# Mutating a minibinder against a MarR family regulator

The target, a MarR family transcriptional regulator from Pseudomonadota: MDDTDALRVSICTNSALRRATRRVGQLYDDALEPVGLRATQYSILSQIDRAGGAPLVGRMAELLVMDLSALGHTLRALQKEGLVEVTPDEHDRRSRRVRLTAAGRARFEQAQVLWSGAHQRFEAAFGAEHAGQLRAVLDVIASPGFAQRFRDGT

The starting 64-residue minibinder: SIVEEGERLLRRALEEGDDEAWREFYRIFMKAYKAGDSELTRKLVEANEKYLKEKARREKEAAQ

Structure prediction before any mutation:
Amino acid sequence: MDDTDALRVSICTNSALRRATRRVGQLYDDALEPVGLRATQYSILSQIDRAGGAPLVGRMAELLVMDLSALGHTLRALQKEGLVEVTPDEHDRRSRRVRLTAAGRARFEQAQVLWSGAHQRFEAAFGAEHAGQLRAVLDVIASPGFAQRFRDGT
Amino acid sequence: SIVEEGERLLRRALEEGDDEAWREFYRIFMKAYKAGDSELTRKLVEANEKYLKEKARREKEAAQ
């Protein structure tokens, strides 16, 4: 019996998710390395592209389930590379909006092809049906409704 | 074939620095991806991986 078996008997959901996140995060970081993006950066660019225009940074933090200051830090790094622009909101100058630059869109598109390769490898390794089921379960866990049910627990 | 067209576009992007050729490759890729054509998508990803390896090799040689 090796130490890995002892770790697998843990029922801590948070620990299991963190171990899986670290493993998958490294695999996706490796896949995206040729375009100089980390998986978290790709997710942020993808969310901006999905939103279109210049979404509010606060709204993006909610959708990504990210701490607002952590998102702000990552956006500042992306802006320094010329991939995004962060500007004050016209109607509430304490709010910020973010948009892709032309260079950011180009980088995102190159990354998206690499990301699709990682996606296909994940499905091949895990099983496409099981991968779809996993994502559905993770969507429930990430939802505001789950957080509310957790806090309300009876 | 669509894969052969994709490979030709990637070669133009590599050899000529042709941003339009790469953008056309991306359009072909996205069409396959959105259609759910998993086999075509896989082949286009493989073509892009070969392109990136060759691009990196040429950049390393240029840097000595």

The site lay along a helical stretch of the target from E109 to R121, with E33, P34 and V35 nearby. Target V113, L114 and W115 offered a hydrophobic middle between more polar flanks. The binder began with W22, Y26, F29, M30 and Y33 from helix 2 against this stretch, joined by V45, N48, E49 and L52 from helix 3.

Each step mutated the parent sequence, meaning the best design up to that point. All structures, gains, losses and ties described here are computational estimates, not measurements.

## Step 1: M30->N

With M30->N, predicted association was favored over the starting design, and this became the parent sequence. The shorter asparagine in helix 2 largely gave up methionine's packing against target Q112. Binder Y26 picked up packing there and binder R42 reached target Q120, while binder V45 left target G117. These exchanges did not clearly explain the gain.

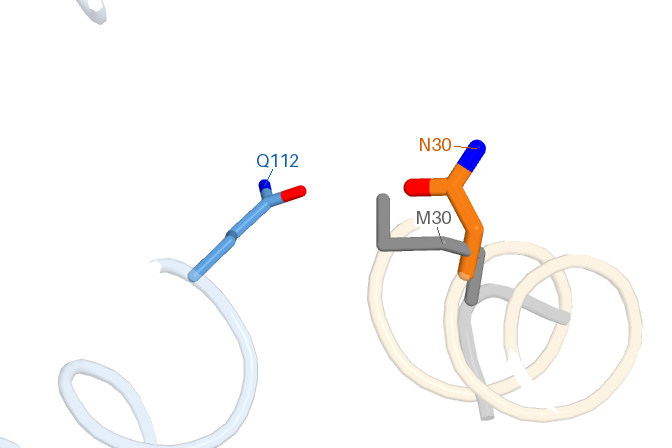
M30->N beside target Q112, with the old side chain gray, the new one orange and the target blue. Dashes in these pictures mark polar contacts in a single prediction; the text counts only contacts that most of the models share.

## Step 2: R23->M/N48->Y/E49->Y

Under R23->M/N48->Y/E49->Y, interaction was predicted to be strongly disfavored. Binder Y48 spread across target Q110, V113 and L114, but Y49 traded a salt bridge to target R121 for a hydrogen bond, and W22 lost target V113. Binder M23 made no lasting contact. Two added rings on helix 3 may have disturbed the fit.

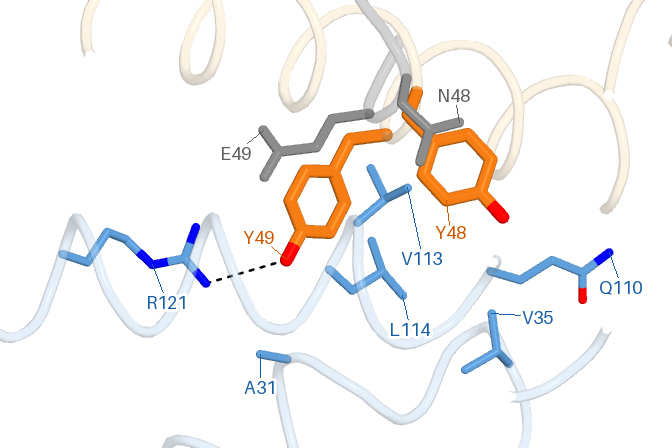
N48->Y/E49->Y near target Q110, V113, L114 and R121.

## Step 3: Y26->H/F29->T/Y33->I

The Y26->H/F29->T/Y33->I binder was a far weaker predicted hit than the parent sequence. The original helix 2 aromatics had covered target E109, Q112, V113, W115 and S116. The variant could not be placed reliably, perhaps because smaller side chains removed too much of that face.

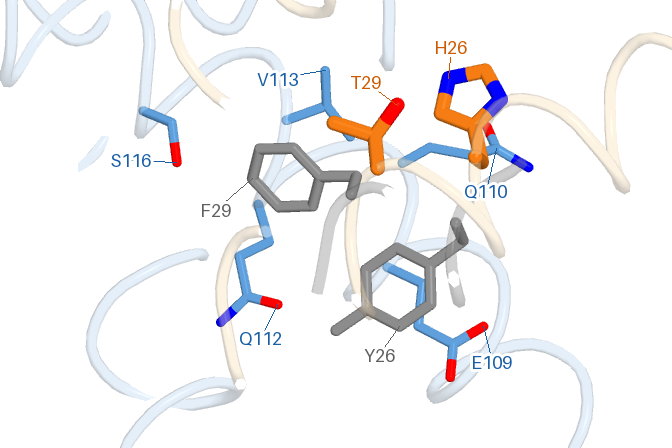
Y26->H/F29->T with target E109, Q112, V113 and S116.

## Step 4: L52->F

For L52->F, modelled association was on par with the parent sequence, so leucine stayed. The ring extended this helix 3 position's reach from target L114 to P34, V35 and Q110 as well, without evident benefit.

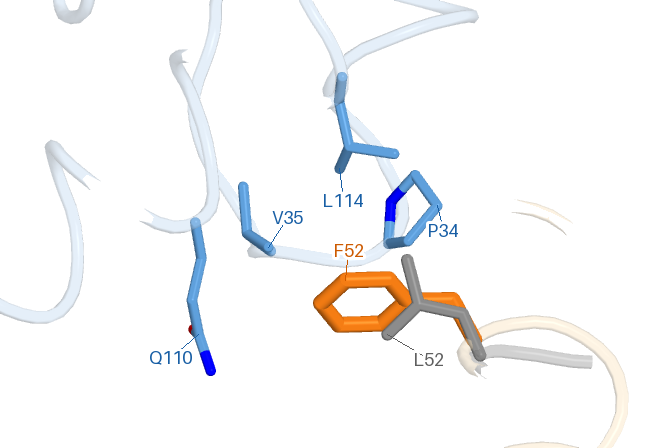
L52->F among target P34, V35, Q110 and L114.

## Step 5: R42->K/V45->F/N48->K/E49->L

Under R42->K/V45->F/N48->K/E49->L, computed interaction was heavily disfavored, and no trustworthy placement emerged. The replaced residues had supplied packing against target Q120 and V113 and the salt bridge to R121. Crowding by binder F45 near target G117 was possible, but could not be singled out.

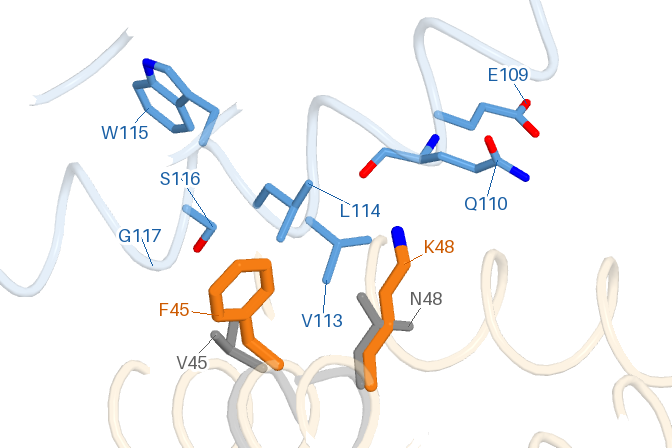
V45->F/N48->K laid onto the earlier design's pose, near target V113, L114, S116 and G117.

## Step 6: F29->W/N48->A/L52->F

F29->W/N48->A/L52->F gave a much stronger predicted hit and became the parent sequence. Binder W29 kept phenylalanine's packing against target Q112, V113 and S116 and added a hydrogen bond to S116, as an indole NH can. Binder A48 withdrew from target V113, F52 reached the target's P34/V35 loop, and S38 and T41 engaged target Q120. Since L52->F alone had been neutral, the other mutations or the combination probably mattered.

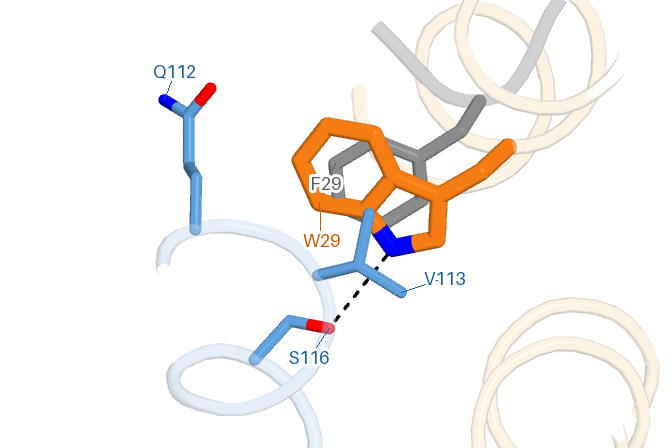
F29->W with target Q112, V113 and S116.

## Step 7: Y33->L

With Y33->L, predicted association was disfavored relative to the parent sequence. Tyrosine had rested against target W115 and S116, whereas leucine found no stable partner. Hydrophobicity apparently could not replace the ring's reach.

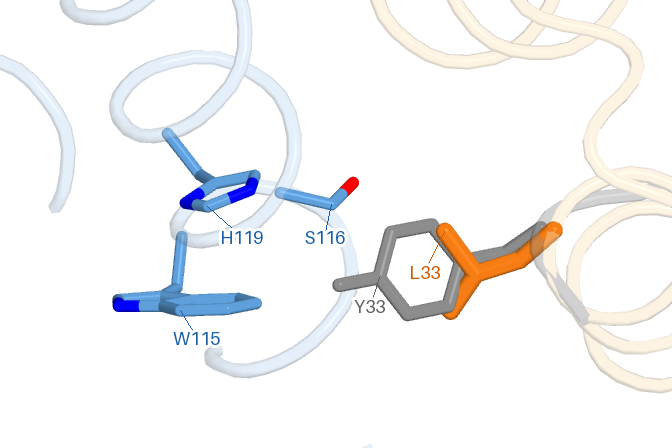
Y33->L near target W115, S116 and H119.

## Step 8: Y26->E/S38->F/K53->H

Under Y26->E/S38->F/K53->H, interaction was expected to be much poorer. Binder Y26 had packed against target E109 and V113 and hydrogen-bonded to Q112; glutamate instead put a negative charge beside E109, a likely repulsion. Binder F38 replaced a backbone hydrogen bond to target Q120 with packing, while H53 still met target P34.

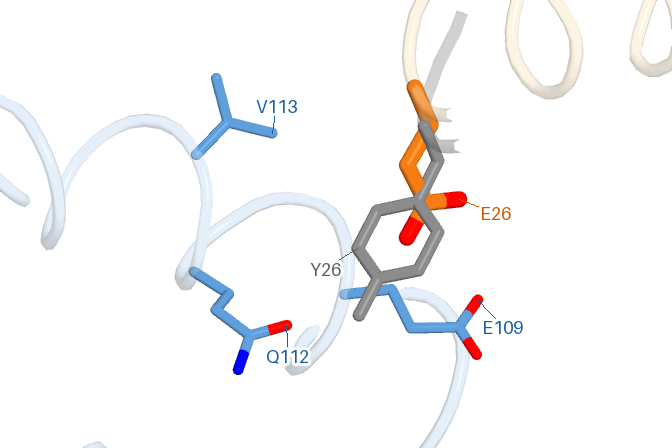
Y26->E beside target E109, Q112 and V113.

## Step 9: T41->R/R42->A/A48->R/E49->N

The T41->R/R42->A/A48->R/E49->N binder was a far weaker computed hit, with no dependable pose. Binder T41 had lain against target Q120, and E49 against target L114 and R121. Long arginines may have fitted poorly where small residues had faced the target, and asparagine could not preserve the salt bridge.

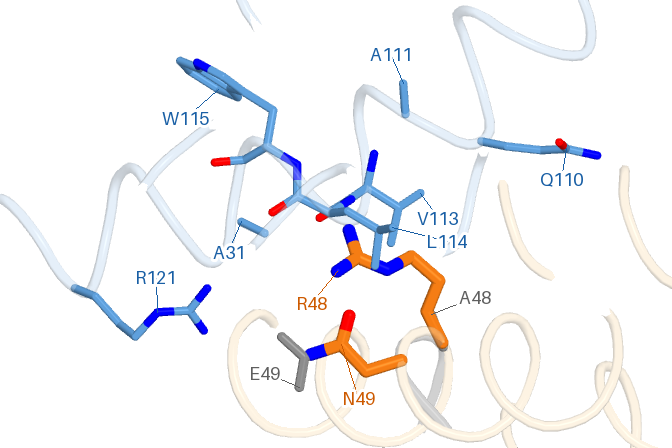
A48->R/E49->N laid onto the earlier design's pose, near target V113, L114 and R121.

## Step 10: W29->F/V45->T/F52->L/E59->K

For W29->F/V45->T/F52->L/E59->K, modelled association fell below that of the parent sequence. Binder F29 lost the hydrogen bond to target S116, although T45 made one while leaving target G117. Binder L52 released the target loop, K59 stayed outside the interface, and S38 and T41 lost target Q120. Undoing much of step 6 plausibly explained the decline.

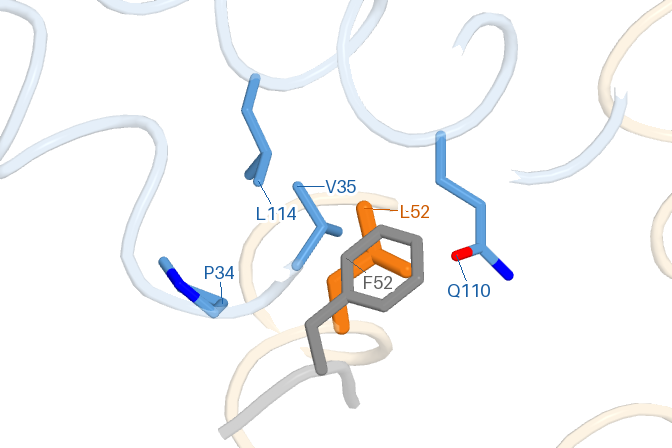
F52->L with target P34, V35, Q110 and L114.

## Step 11: G6->A/L14->I/S38->K/A56->K

Under G6->A/L14->I/S38->K/A56->K, predicted interaction was favored, and all four mutations entered the parent sequence. Where alanine had only grazed target P34, binder K56 formed a salt bridge with target E33 and a hydrogen bond to its backbone. Binder W22 gained target E109 and F25 gained target V113, though K38 lost the hydrogen bond to target Q120 and E49 its bridge to target R121. In helix 1, A6 and I14 made little or no contact, but alanine may have steadied the helix. The new charge pair was a plausible contributor, never tested alone.

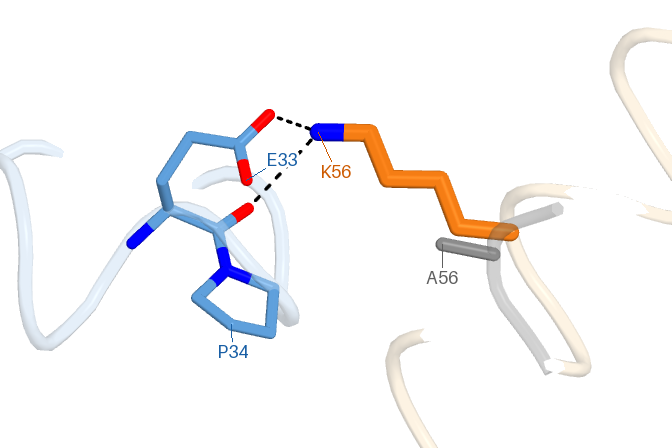
A56->K beside target E33 and P34.

## Step 12: F25->V/A48->V/K53->M

F25->V/A48->V/K53->M produced a much weaker predicted hit. Binder V48 now pressed on target V113, but V25 no longer reached it, and M53 lost target P34. Binder W22 and F52 also lost target E109 and L114, respectively, suggesting a wider shift in the fit.

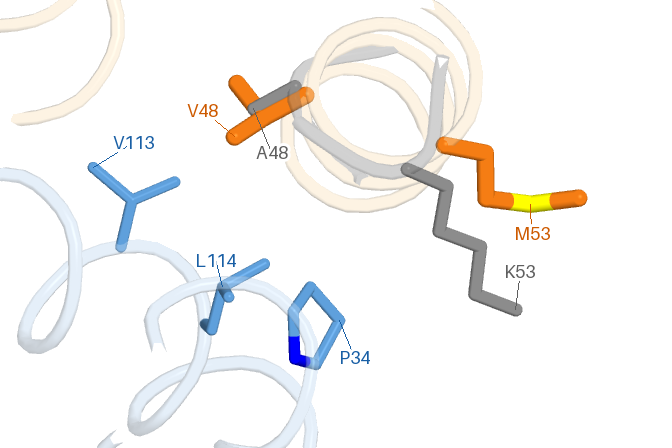
A48->V/K53->M with target P34, V113 and L114.

## Step 13: I14->E/D37->E/V45->I/F52->Y

With I14->E/D37->E/V45->I/F52->Y, computed association was strongly disfavored. Neither new glutamate held a target contact. Binder I45 and Y52 both lost target L114, I45 also left target V113, and Y33 left target W115. Binder E49 regained its bridge to target R121, apparently too little to offset the lost hydrophobic packing.

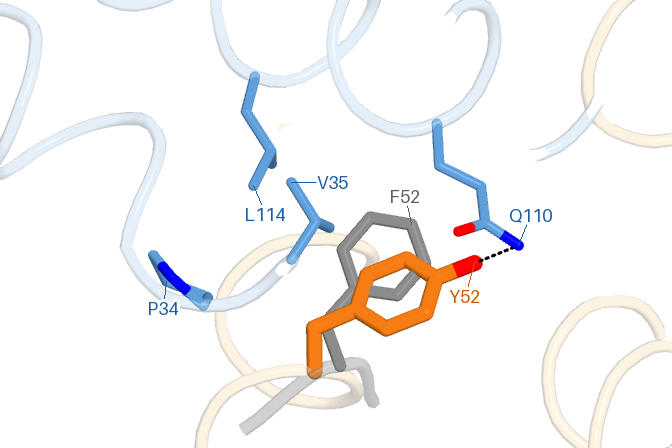
F52->Y among target P34, V35, Q110 and L114.

## Step 14: Y33->T

Under Y33->T, interaction was predicted to weaken sharply. Threonine kept none of tyrosine's packing against target W115, S116 and H119. As with leucine, the smaller side chain seemed unable to span the gap.

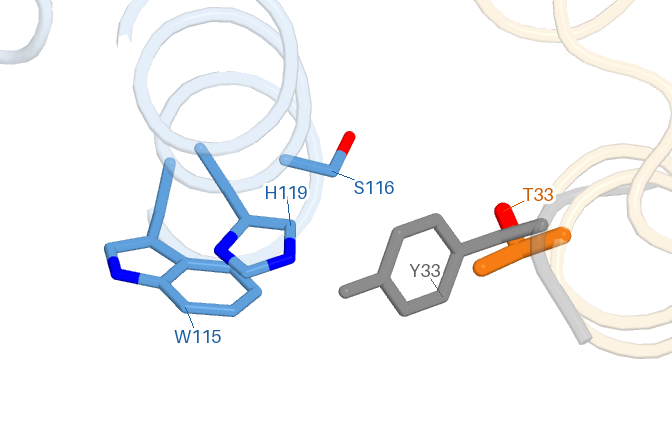
Y33->T near target W115, S116 and H119.

## Step 15: F52->L

The F52->L binder was a comparable predicted hit, and the parent sequence kept phenylalanine. Leucine lost target P34 but held V35, Q110 and L114. As in step 4, the ring appeared dispensable.

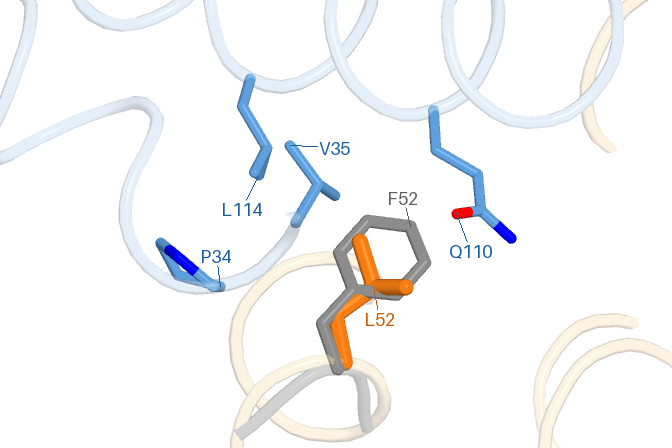
F52->L beside target P34, V35, Q110 and L114.

## Step 16: F52->N

For F52->N, modelled association fell far below that of the parent sequence. Asparagine kept target P34 and V35 but lost Q110 and L114, and binder W22 disengaged from target E109. Since leucine had been tolerated, the likely requirement was a nonpolar side chain covering target L114.

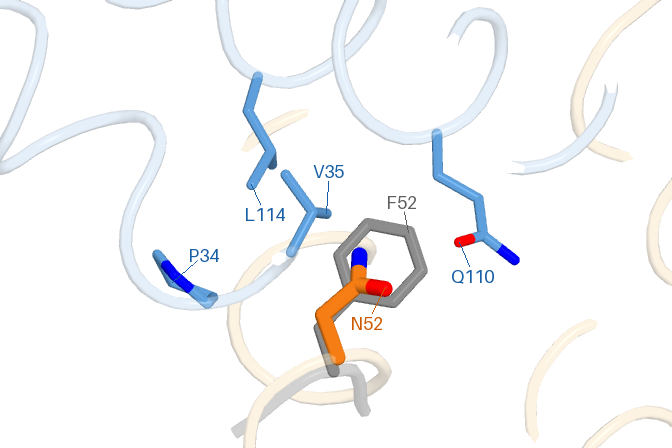
F52->N among target P34, V35, Q110 and L114.

## Step 17: Y26->Q/K38->L/R42->H/F52->L

Under Y26->Q/K38->L/R42->H/F52->L, predicted interaction was strongly disfavored. Binder Q26 still met target E109 but lacked tyrosine's hydrogen bond to target Q112. Binder L38 gained packing against target Q120, which H42, like arginine, only brushed. With F52->L neutral alone, suspicion fell on the other mutations, particularly Y26->Q.

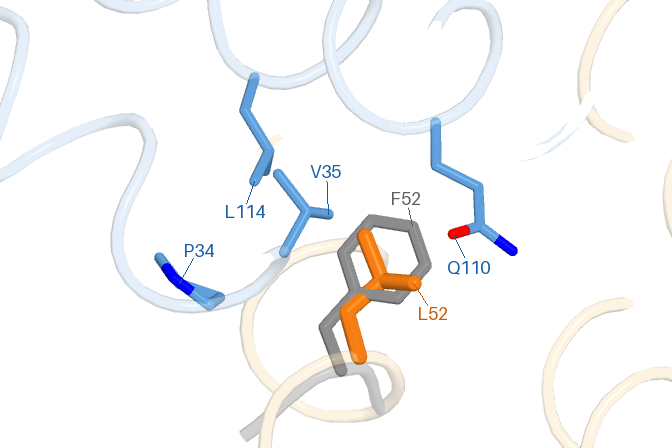
F52->L with target P34, V35, Q110 and L114.

## The final design and what the target favors

The best design came from step 11 and was predicted to bind far better than the start. It carried G6->A/L14->I/F29->W/M30->N/S38->K/N48->A/L52->F/A56->K.

Final sequence: SIVEEAERLLRRAIEEGDDEAWREFYRIWNKAYKAGDKELTRKLVEAAEKYFKEKKRREKEAAQ

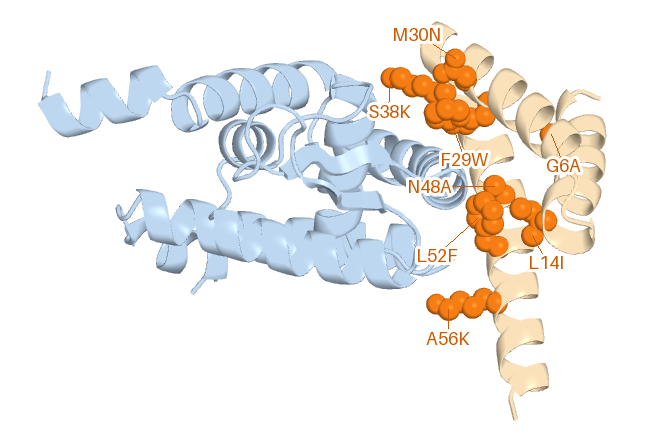
The final complex, with the target pale blue, the binder pale orange and side chains differing from the start as orange spheres.

The predictions favor an aromatic face on binder helix 2: W22 and F25 against target V113, Y26 at target E109 and Q112, W29 hydrogen-bonding to target S116, and Y33 reaching target W115 and H119. Of these, only Y33 was tested by single mutations.

On binder helix 3, they favor compact residues at 41, 45 and 48, and phenylalanine or leucine at 52 over target L114. Binder E49 beside target L114, K53 against target P34 and K56 paired with target E33 completed the best interface, though their individual worth remained uncertain.

The predictions argue against shrinking binder Y33 or making position 52 polar and, less directly, against placing an acid beside target E109 or adding bulk at binder 45 and 48.